# Charge, Rings and Loops: An Antibody Against NusB

The target is the transcription antitermination protein NusB from *Chromobacterium violaceum*: MKTARRRAREFAVQGIYEWELNPDRPASLIEKHLRENEYFAKADEALFRSILYGVLKDVELLSAQVGRYYERAEDEVSPVERAVLLMAALELTQSPETPYPVIINEAIEITKTFGGTDGHKFVNGVLDKLAAEVRGDEVLAQKQRRKQD

The starting antibody has a heavy chain (H:) and a light chain (L:), each numbered sequentially: VH: EVQLQESGPSLVKPSQTLSLTCSVTGDSVTSRSWSWIRKFPGNKLEYMGYISYGGSTYYHPSLKSRISITRDTSKNQYYLQLNSVTTEDTATYYCASLKLGVWGAGTTVTVSS VL: DIVLTQSPATLSVTPGDSVSLSCRASQSVLMDLHWYQQKSHESPRLLIKYAVFRMSGIPSRFSGSGSGTDFTLSINSVETEDFGMYFCQQGSSDPVTFGGGTKLEIK

A model of the two together, with the target as the first chain:
């Protein structure tokens, strides 16, 4: 049972993946292609556009942010893993209203859906470090809350 | 930081070939698509074409018979060649990456006898 | 070719006024509409990418809205450095096309 927001994130990852395969493809043609899917109407359209176009606007910045934490060679990061990491980096840096544990959980689950074996462990490791960097206050507050429980 | 700089003649006679160079720094000329755009007197912008990261070209249909865009990876440059110019080709010429939103300073070319 | 029609051709305003510049596409470009500023003797500066995304370093008084065929660039409280030409550009289909521009000038 997928939520409208999960569907939006999945379509956005697919769109980022399509862009990776052909970076010259117009972003609007990527959206038009994704809208041909019968389930696109069930997705949160505003969230989908925010992620897809936001990532494509800032691909170089977002790539540098996640790349600091790769424990693999750059060419060993799959296009699916890279697409998910770019989406999560966008949300971590530009969507403070979404808690970082939600962002990381969505990235892990989408990696399980589209990725190969164990890709989600790699994604989790990169995003834990990125969240500590760009959401430091929220990460500290979450740790303090856990200690008081 | 990606930077683009146009160079070439400021005056070309009618029927001659206009040749311009764009020097790219801060990025490889093979890493993305690079465009040529011109601005006519009266502030009208015309997209002329691009060379893709893989070396394929696109040319505006109105220019297709006269235009050539090429590159030299060893010099990290790409080039515009516009044949058989007329006074209507008088414009400021820019090299650009539209994806990055980065433009060169522009070079004004006058076509006059 | 996708035609982009910008209106008005000229806006004469006093610093401190708020303005809206229009760009209309002859067919839908979804979000593939971008806004540039060009001041005298300068190259174009990308302000807004994909209709609504302000580029890094662009003042928050600039904002973009719209999708499909109707787009607006808004400047809240115009400053003296904002006078110049404004262009929209579509990237949805080849050839890439630009609007005719709006000149923002001091009244």
């Amino acid at each position: 049972m997928k939520t409208a927001r999960r569907r939006a994130r999945e379509f956005a990852v697919q769109g980022i993946y399509e862009w990776e395969l052909n970076p010259d493809r117009p972003a609007s043609l990527i959206e038009k292609h994704l809208r041909e899917n019968e389930y696109f109407a069930k997705a949160d359209e505003a969230l989908f556009r925010s992620i897809l176009y936001g990532v494509l606007k800032d691909v170089e910045l977002l790539s540098a942010q996640v790349g600091r934490y790769y424990e693999r060679a750059e060419d060993e990061v799959s296009p699916v893993e890279r697409a998910v990491l770019l989406m999560a980096a966008l949300e971590l840096t530009q969507s403070p209203e979404t808690p970082y544990p939600v962002i990381i959980n969505e990235a892990i689950e989408i990696t399980k859906t589209f990725g190969g074996t164990d890709g989600h462990k790699f994604v989790n490791g990169v995003l834990d470090k990125l969240a500590a960097e760009v959401r430091g206050d929220e990460v500290l507050a979450q740790k303090q809350r856990r200690k008081q429980d | 930081e990606v930077q683009l700089q146009e160079s070439g003649p400021s005056l070309v006679k009618p029927s001659q070939t206009l040749s311009l160079t764009c020097s790219v720094t801060g990025d490889s000329v093979t890493s993305r698509s690079w465009s040529w755009i011109r601005k006519f007197p009266g502030n009208k912008l015309e997209y002329m074409g691009y060379i893709s990261y893989g070396g394929s070209t696109y040319y505006h249909p109105s220019l297709k018979s006269r235009i050539s865009i090429t590159r030299d990876t060893s010099k990290n440059q790409y080039y515009l060649q516009l044949n058989s110019v007329t006074t209507e080709d008088t414009a400021t010429y820019y090299c650009a990456s539209l994806k990055l939103g980065v433009w060169g300073a522009g070079t004004t070319v006058t076509v006059s006898s | 070719d996708i035609v982009l029609t910008q209106s008005p051709a000229t806006l004469s305003v006093t610093p401190g006024d708020s303005v809206s510049l229009s760009c209309r596409a002859s067919q839908s470009v979804l979000m593939d509409l971008h806004w540039y500023q060009q001041k005298s003797h300068e190259s174009p500066r990308l302000l807004i990418k994909y209709a609504v995304f302000r580029m890094s370093g662009i003042p928050s008084r600039f904002s973009g809205s719209g999708s499909g065929t109707d787009f607006t660039l808004s400047i809240n409280s115009v400053e003296t450095e904002d006078f110049g030409m404004y262009f929209c550009q579509q990237g949805s289909s080849d050839p890439v096309t630009f609007g005719g521009g709006t000149k923002l000038e001091i009244k």

Every structure and every outcome below was computed, not measured, so real experiments could disagree.

## Around D24, E60 and S28

The first round put H:R32E/H:Y53W/L:D32G into the starting design, the first incumbent. According to the prediction, this trio makes the binder much worse at holding the target. In the incumbent, H:R32 (CDR-H1) formed a salt bridge with target E60, H:Y53 (CDR-H2) packed against target P23 and D24, and L:D32 (CDR-L1) hydrogen-bonded to target A27 and S28. The triple mutant had no reliable modelled pose. H:R32E sets a negative charge against E60, which probably hurt, but the three effects can't be separated. The incumbent stayed.

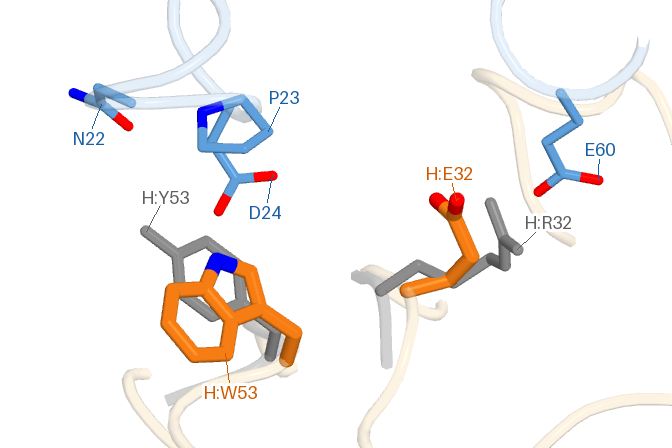
Close-up of H:Y53W and H:R32E laid onto the starting design's pose, near target P23, D24 and E60, with old side chains gray, new ones orange and target residues blue. The close-ups each come from a single predicted structure, whose polar contacts are dashed; the text follows the consensus of the predictions, so the two can differ.

Next came L:D32Y/L:Y50H. In the presence of this pair, binding to the target appears strongly diminished in the model. L:D32 was making its hydrogen bonds to A27 and S28, while L:Y50 (CDR-L2) packed against target A27, Y53, L56 and K57. No trustworthy pose came back. Tyrosine lacks aspartate's charge and is far bulkier, a plausible problem at L:32, though L:Y50H may be equally to blame. The incumbent stayed.

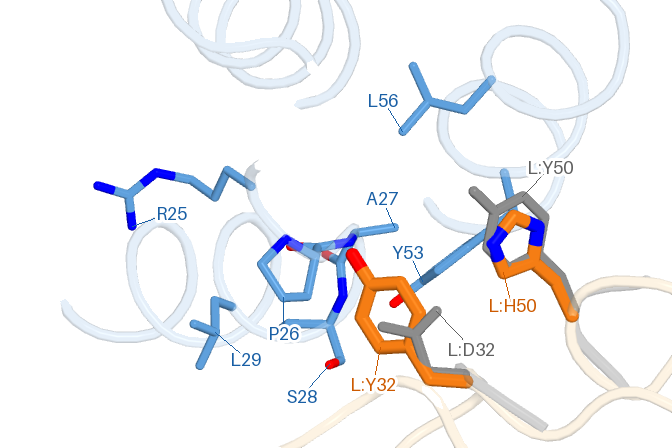
Close-up of L:D32Y and L:Y50H laid onto the earlier design's pose, near target A27, S28, Y53 and L56.

The following round tried L:D32E alone. Predicted consequence of L:D32E: preserved binding, about level with the incumbent. The glutamate kept the hydrogen bonds to A27 and S28 and also packed against target P26. The two side chains share a negative charge and differ by one carbon in length, which likely explains the tolerance. With no gain, the mutation was not carried forward.

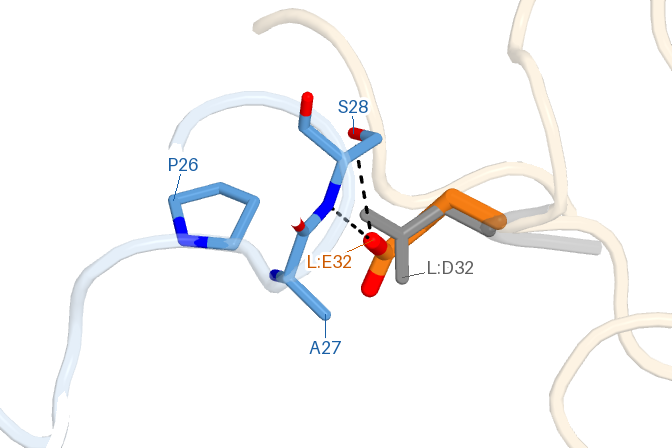
Close-up of L:D32E with target P26, A27 and S28.

## The light chain beside Y53 and K57

L:Y50S was tested on its own. According to the prediction, L:Y50S makes the binder much worse at holding the target. The tyrosine had covered A27, Y53, L56 and K57; with serine, the model found no dependable pose. Serine is small and has no ring, so it probably cannot fill the same space. The incumbent stayed.

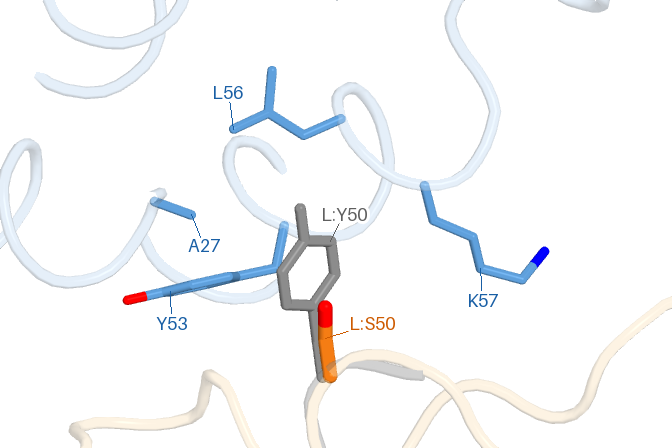
Close-up of L:Y50S laid onto the earlier design's pose, near target A27, Y53, L56 and K57.

L:D94N changed a CDR-L3 residue. In the presence of L:D94N, binding to the target appears strongly diminished, again by prediction. L:D94 had no lasting contact with the target, and the mutant's pose was unreliable. The mutation removes a negative charge, but the contacts do not explain so large a loss. The incumbent stayed.

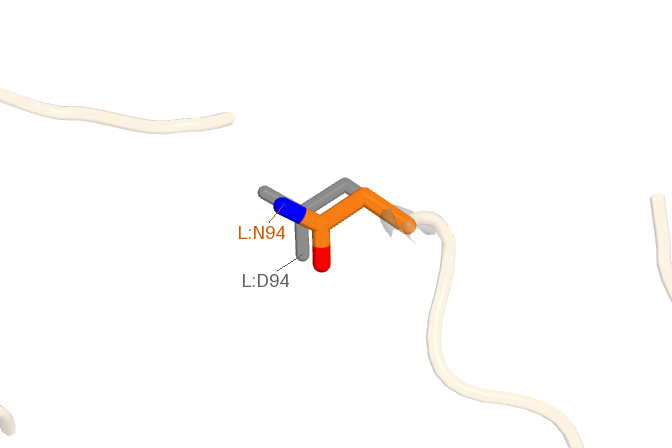
Close-up of L:D94N, where no target residue is close enough to be drawn.

The next round paired L:L30F with L:D32E. Predicted consequence of L:L30F/L:D32E: weakened binding. L:L30 (CDR-L1) packed against target S28, E31 and K32, and phenylalanine touched the same three. L:E32 made the contacts it had made alone, and the backbone of L:R54 gained a hydrogen bond to target K57. Since L:D32E alone had been neutral, suspicion falls on L:L30F or on the combination, but the contacts show no cause. The incumbent stayed.

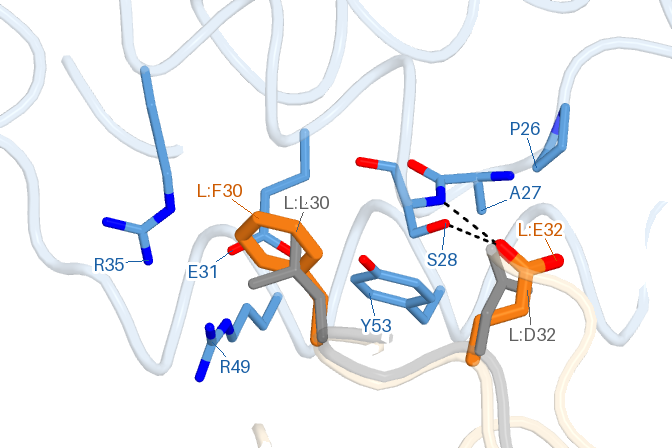
Close-up of L:L30F and L:D32E with target P26, S28, E31 and Y53.

## From D24 across to K32

H:Y53R came next, in CDR-H2. According to the prediction, H:Y53R makes the binder better at holding the target. Tyrosine had packed against P23 and D24; in this model arginine packed against P23 only. A positive charge close to acidic D24 may still have helped, although no salt bridge was seen here. H:Y53R was carried forward in the new incumbent.

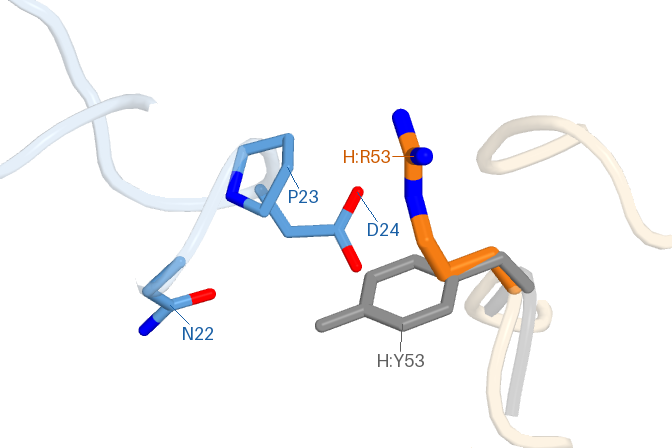
Close-up of H:Y53R with target P23 and D24.

The round after that combined L:V29T/L:L30Q/L:Y50M. In the presence of these three mutations, binding to the target appears strongly diminished in the prediction. L:V29 had only brushed S28, while L:L30 and L:Y50 were packing against S28, E31 and K32 and against A27, Y53, L56 and K57. The model gave no reliable pose. Losing greasy surface at L:30 and the ring at L:50 could each have contributed, but nothing here separates them. The incumbent stayed.

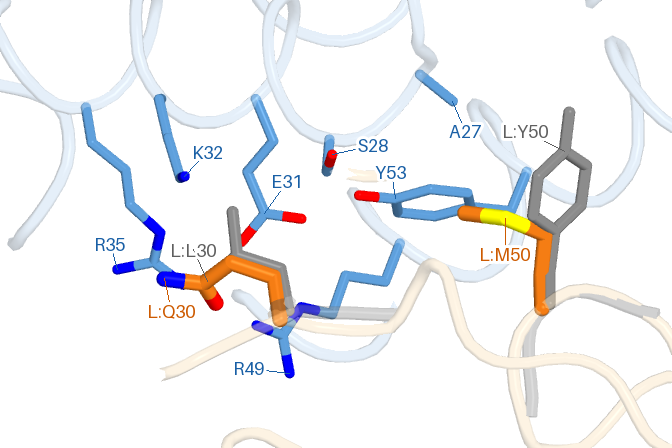
Close-up of L:L30Q and L:Y50M laid onto the earlier design's pose, near target S28, E31, K32 and Y53.

Then H:R32K/L:D32E/L:S92D were made together. Predicted consequence of the trio: strengthened binding. H:K32 kept the salt bridge with E60, and L:E32 kept its bonds to A27 and S28 while adding packing on P26. In CDR-L3, L:S92 had hydrogen-bonded to S28; L:D92 did the same and added a salt bridge with target K32. That new pairing of opposite charges is a likely contributor, though the credit cannot be assigned to one mutation. All three were carried forward.

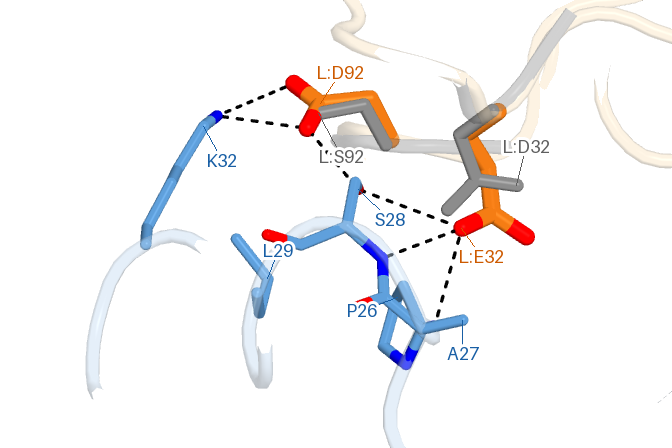
Close-up of L:D32E and L:S92D with target P26, A27, S28 and K32.

H:R53N/L:D92Y followed. According to the prediction, this pair makes the binder much worse at holding the target. By now H:R53 formed a salt bridge with D24, and L:D92 one with K32. H:N53 held no lasting contact, and L:Y92 packed against target L29 instead. H:K99 gained a hydrogen bond to the backbone of P23, evidently not enough to compensate. Losing both charge pairs probably mattered, but their shares are unknown. The incumbent stayed.

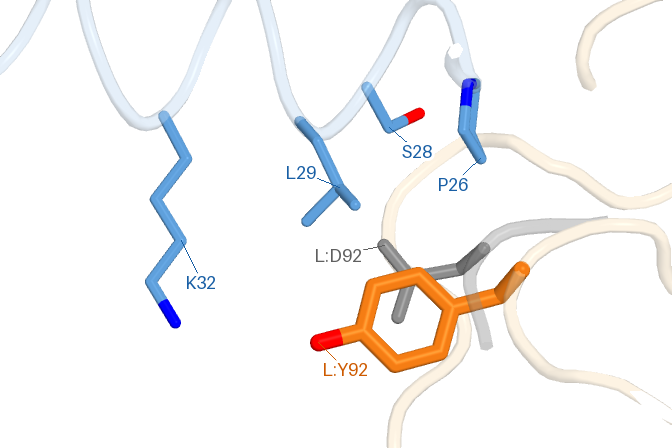
Close-up of L:D92Y with target S28, L29 and K32.

## L:Y50 and its neighbours

This round tested H:K99H/L:K49W/L:Y50F. In the presence of the trio, binding to the target appears strongly diminished, according to the model. H:K99 (CDR-H3) had only grazed the P23–P26 stretch, L:K49 (framework) packed against K57, and L:Y50 held its usual patch. No dependable pose emerged, and this round alone cannot say which mutation was responsible. The incumbent stayed.

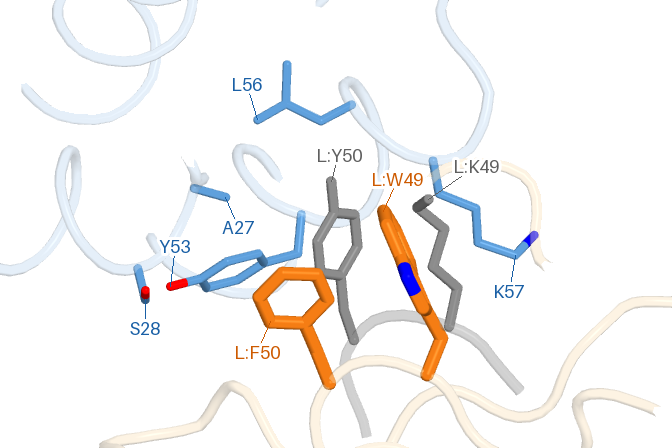
Close-up of L:Y50F and L:K49W with target A27, Y53, L56 and K57.

L:Y50F was then isolated. Predicted consequence of L:Y50F: preserved binding, about level with the incumbent. Phenylalanine packed against the same A27, Y53, L56 and K57. The ring seems to matter more than tyrosine's hydroxyl. The mutation was not carried forward.

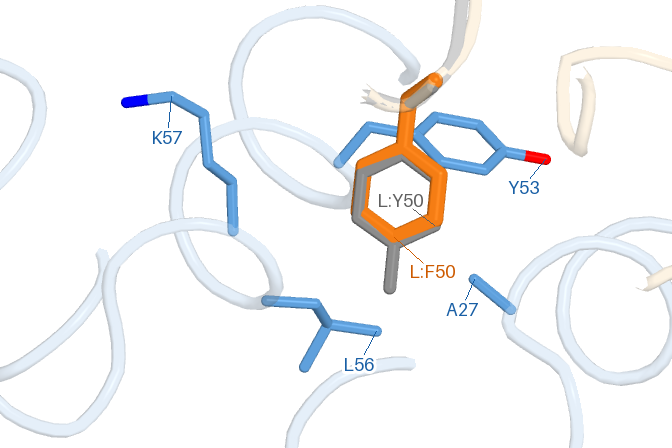
Close-up of L:Y50F with target A27, Y53, L56 and K57.

L:Y50L kept the position greasy but removed the ring. According to the prediction, L:Y50L makes the binder much worse at holding the target. The model no longer gave a reliable pose against that patch. Leucine is hydrophobic but not aromatic, so grease alone appears insufficient. The incumbent stayed.

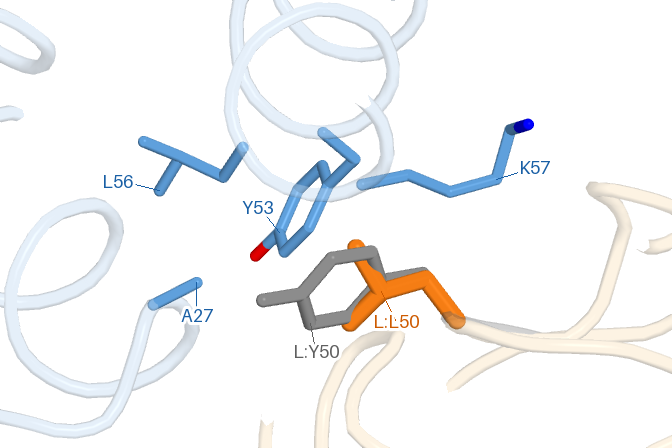
Close-up of L:Y50L laid onto the earlier design's pose, near target A27, Y53, L56 and K57.

## H:99 and the first light-chain loop

H:K99Q/L:V52S came next. In the presence of this pair, binding to the target appears enhanced in the prediction. H:K99 had skimmed P23, D24, R25 and P26; H:Q99 instead skimmed target W19 and V59. L:52, in CDR-L2, had no lasting contact before or after. Such faint contacts do not explain the gain, nor show which mutation supplied it. Both were carried forward.

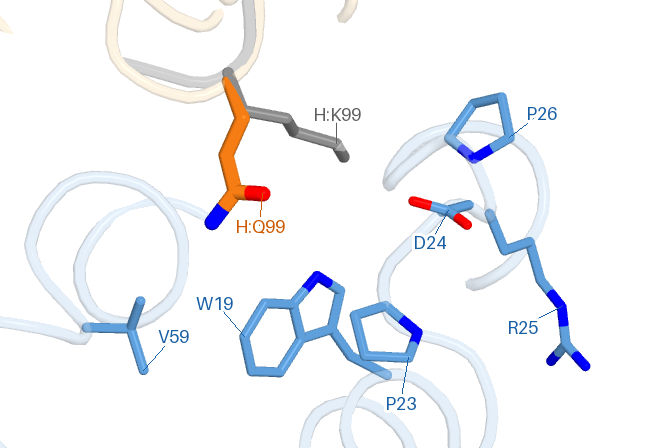
Close-up of H:K99Q with target W19, P23, D24 and V59.

The next combination was H:Q99M/L:M31W/L:Y50F. Predicted consequence of the trio: severely weakened binding. H:M99 now packed against W19, and L:W31 (CDR-L1) added E31 to the R49 and Y53 that L:M31 had covered. L:F50 kept its contacts. Meanwhile H:R53 lost its packing and salt bridge with D24, a probable part of the cost. L:Y50F had been neutral alone, so H:Q99M and L:M31W are the likelier culprits, unseparated. The incumbent stayed.

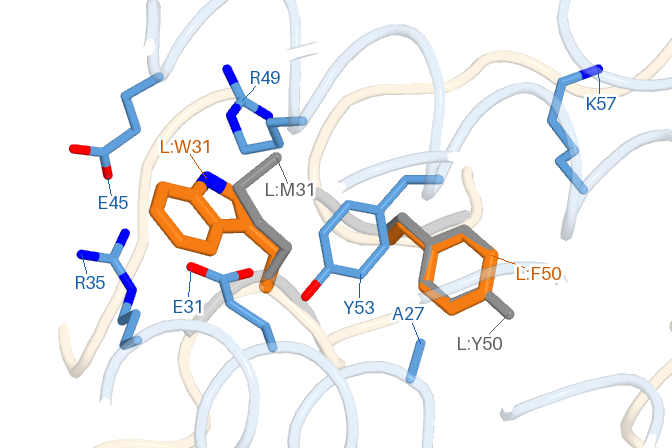
Close-up of L:Y50F and L:M31W with target E31, R49, Y53 and K57.

L:L30R was tried alone. According to the prediction, L:L30R makes the binder much worse at holding the target. Leucine's packing on S28, E31 and K32 shrank to S28, and the arginine sat near K32. L:E32 lost its hydrogen bond to the S28 side chain, and L:D92 lost its packing on S28 and its salt bridge with K32. Repulsion between like charges is the probable reason. The incumbent stayed.

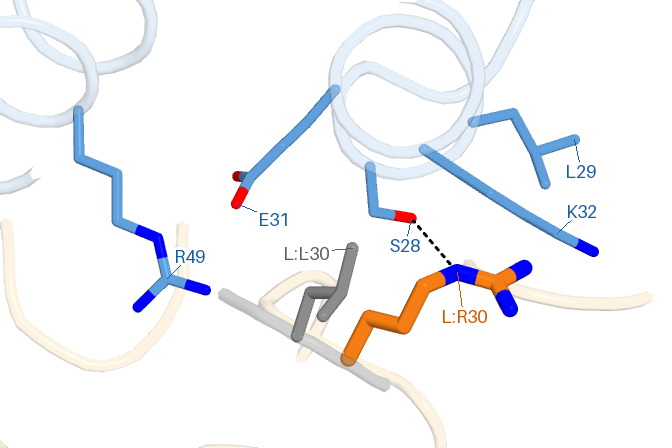
Close-up of L:L30R with target S28, E31 and K32.

## The finished design

The overall best is therefore the incumbent from the H:K99Q/L:V52S round, which also carries H:Y53R, H:R32K, L:D32E and L:S92D. It is predicted to bind far better than the starting design.

Final design: VH: EVQLQESGPSLVKPSQTLSLTCSVTGDSVTSKSWSWIRKFPGNKLEYMGYISRGGSTYYHPSLKSRISITRDTSKNQYYLQLNSVTTEDTATYYCASLQLGVWGAGTTVTVSS VL: DIVLTQSPATLSVTPGDSVSLSCRASQSVLMELHWYQQKSHESPRLLIKYASFRMSGIPSRFSGSGSGTDFTLSINSVETEDFGMYFCQQGDSDPVTFGGGTKLEIK

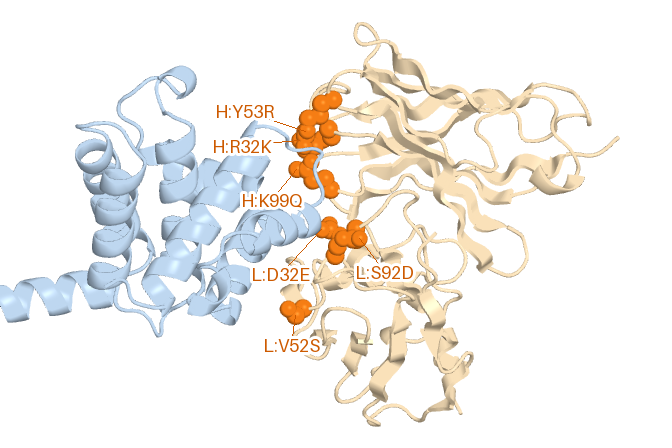
The whole final complex, target pale blue and binder pale orange, with side chains that differ from the start as orange spheres.

## What NusB wants from a binder

The predictions favor matching the target's charges. Near E60, H:32 suits a positive side chain: both arginine and lysine made the salt bridge. Near D24, arginine at H:53 improved on tyrosine. Near K32, aspartate at L:92 looks useful, though it arrived with other mutations. At L:32, either acid works, holding A27 and S28.

L:50 needs an aromatic ring over A27, Y53, L56 and K57. Tyrosine and phenylalanine were equivalent, while serine and leucine each failed alone. L:30 favors leucine: arginine failed alone, and phenylalanine and glutamine appeared only in losing combinations.

Avoid positive charge at L:30 beside K32, and be wary of negative charge at H:32 facing E60. Leave L:D94 in place even though it touches nothing. Glutamine at H:99 is a reasonable choice, but its benefit was never separated from that of L:V52S.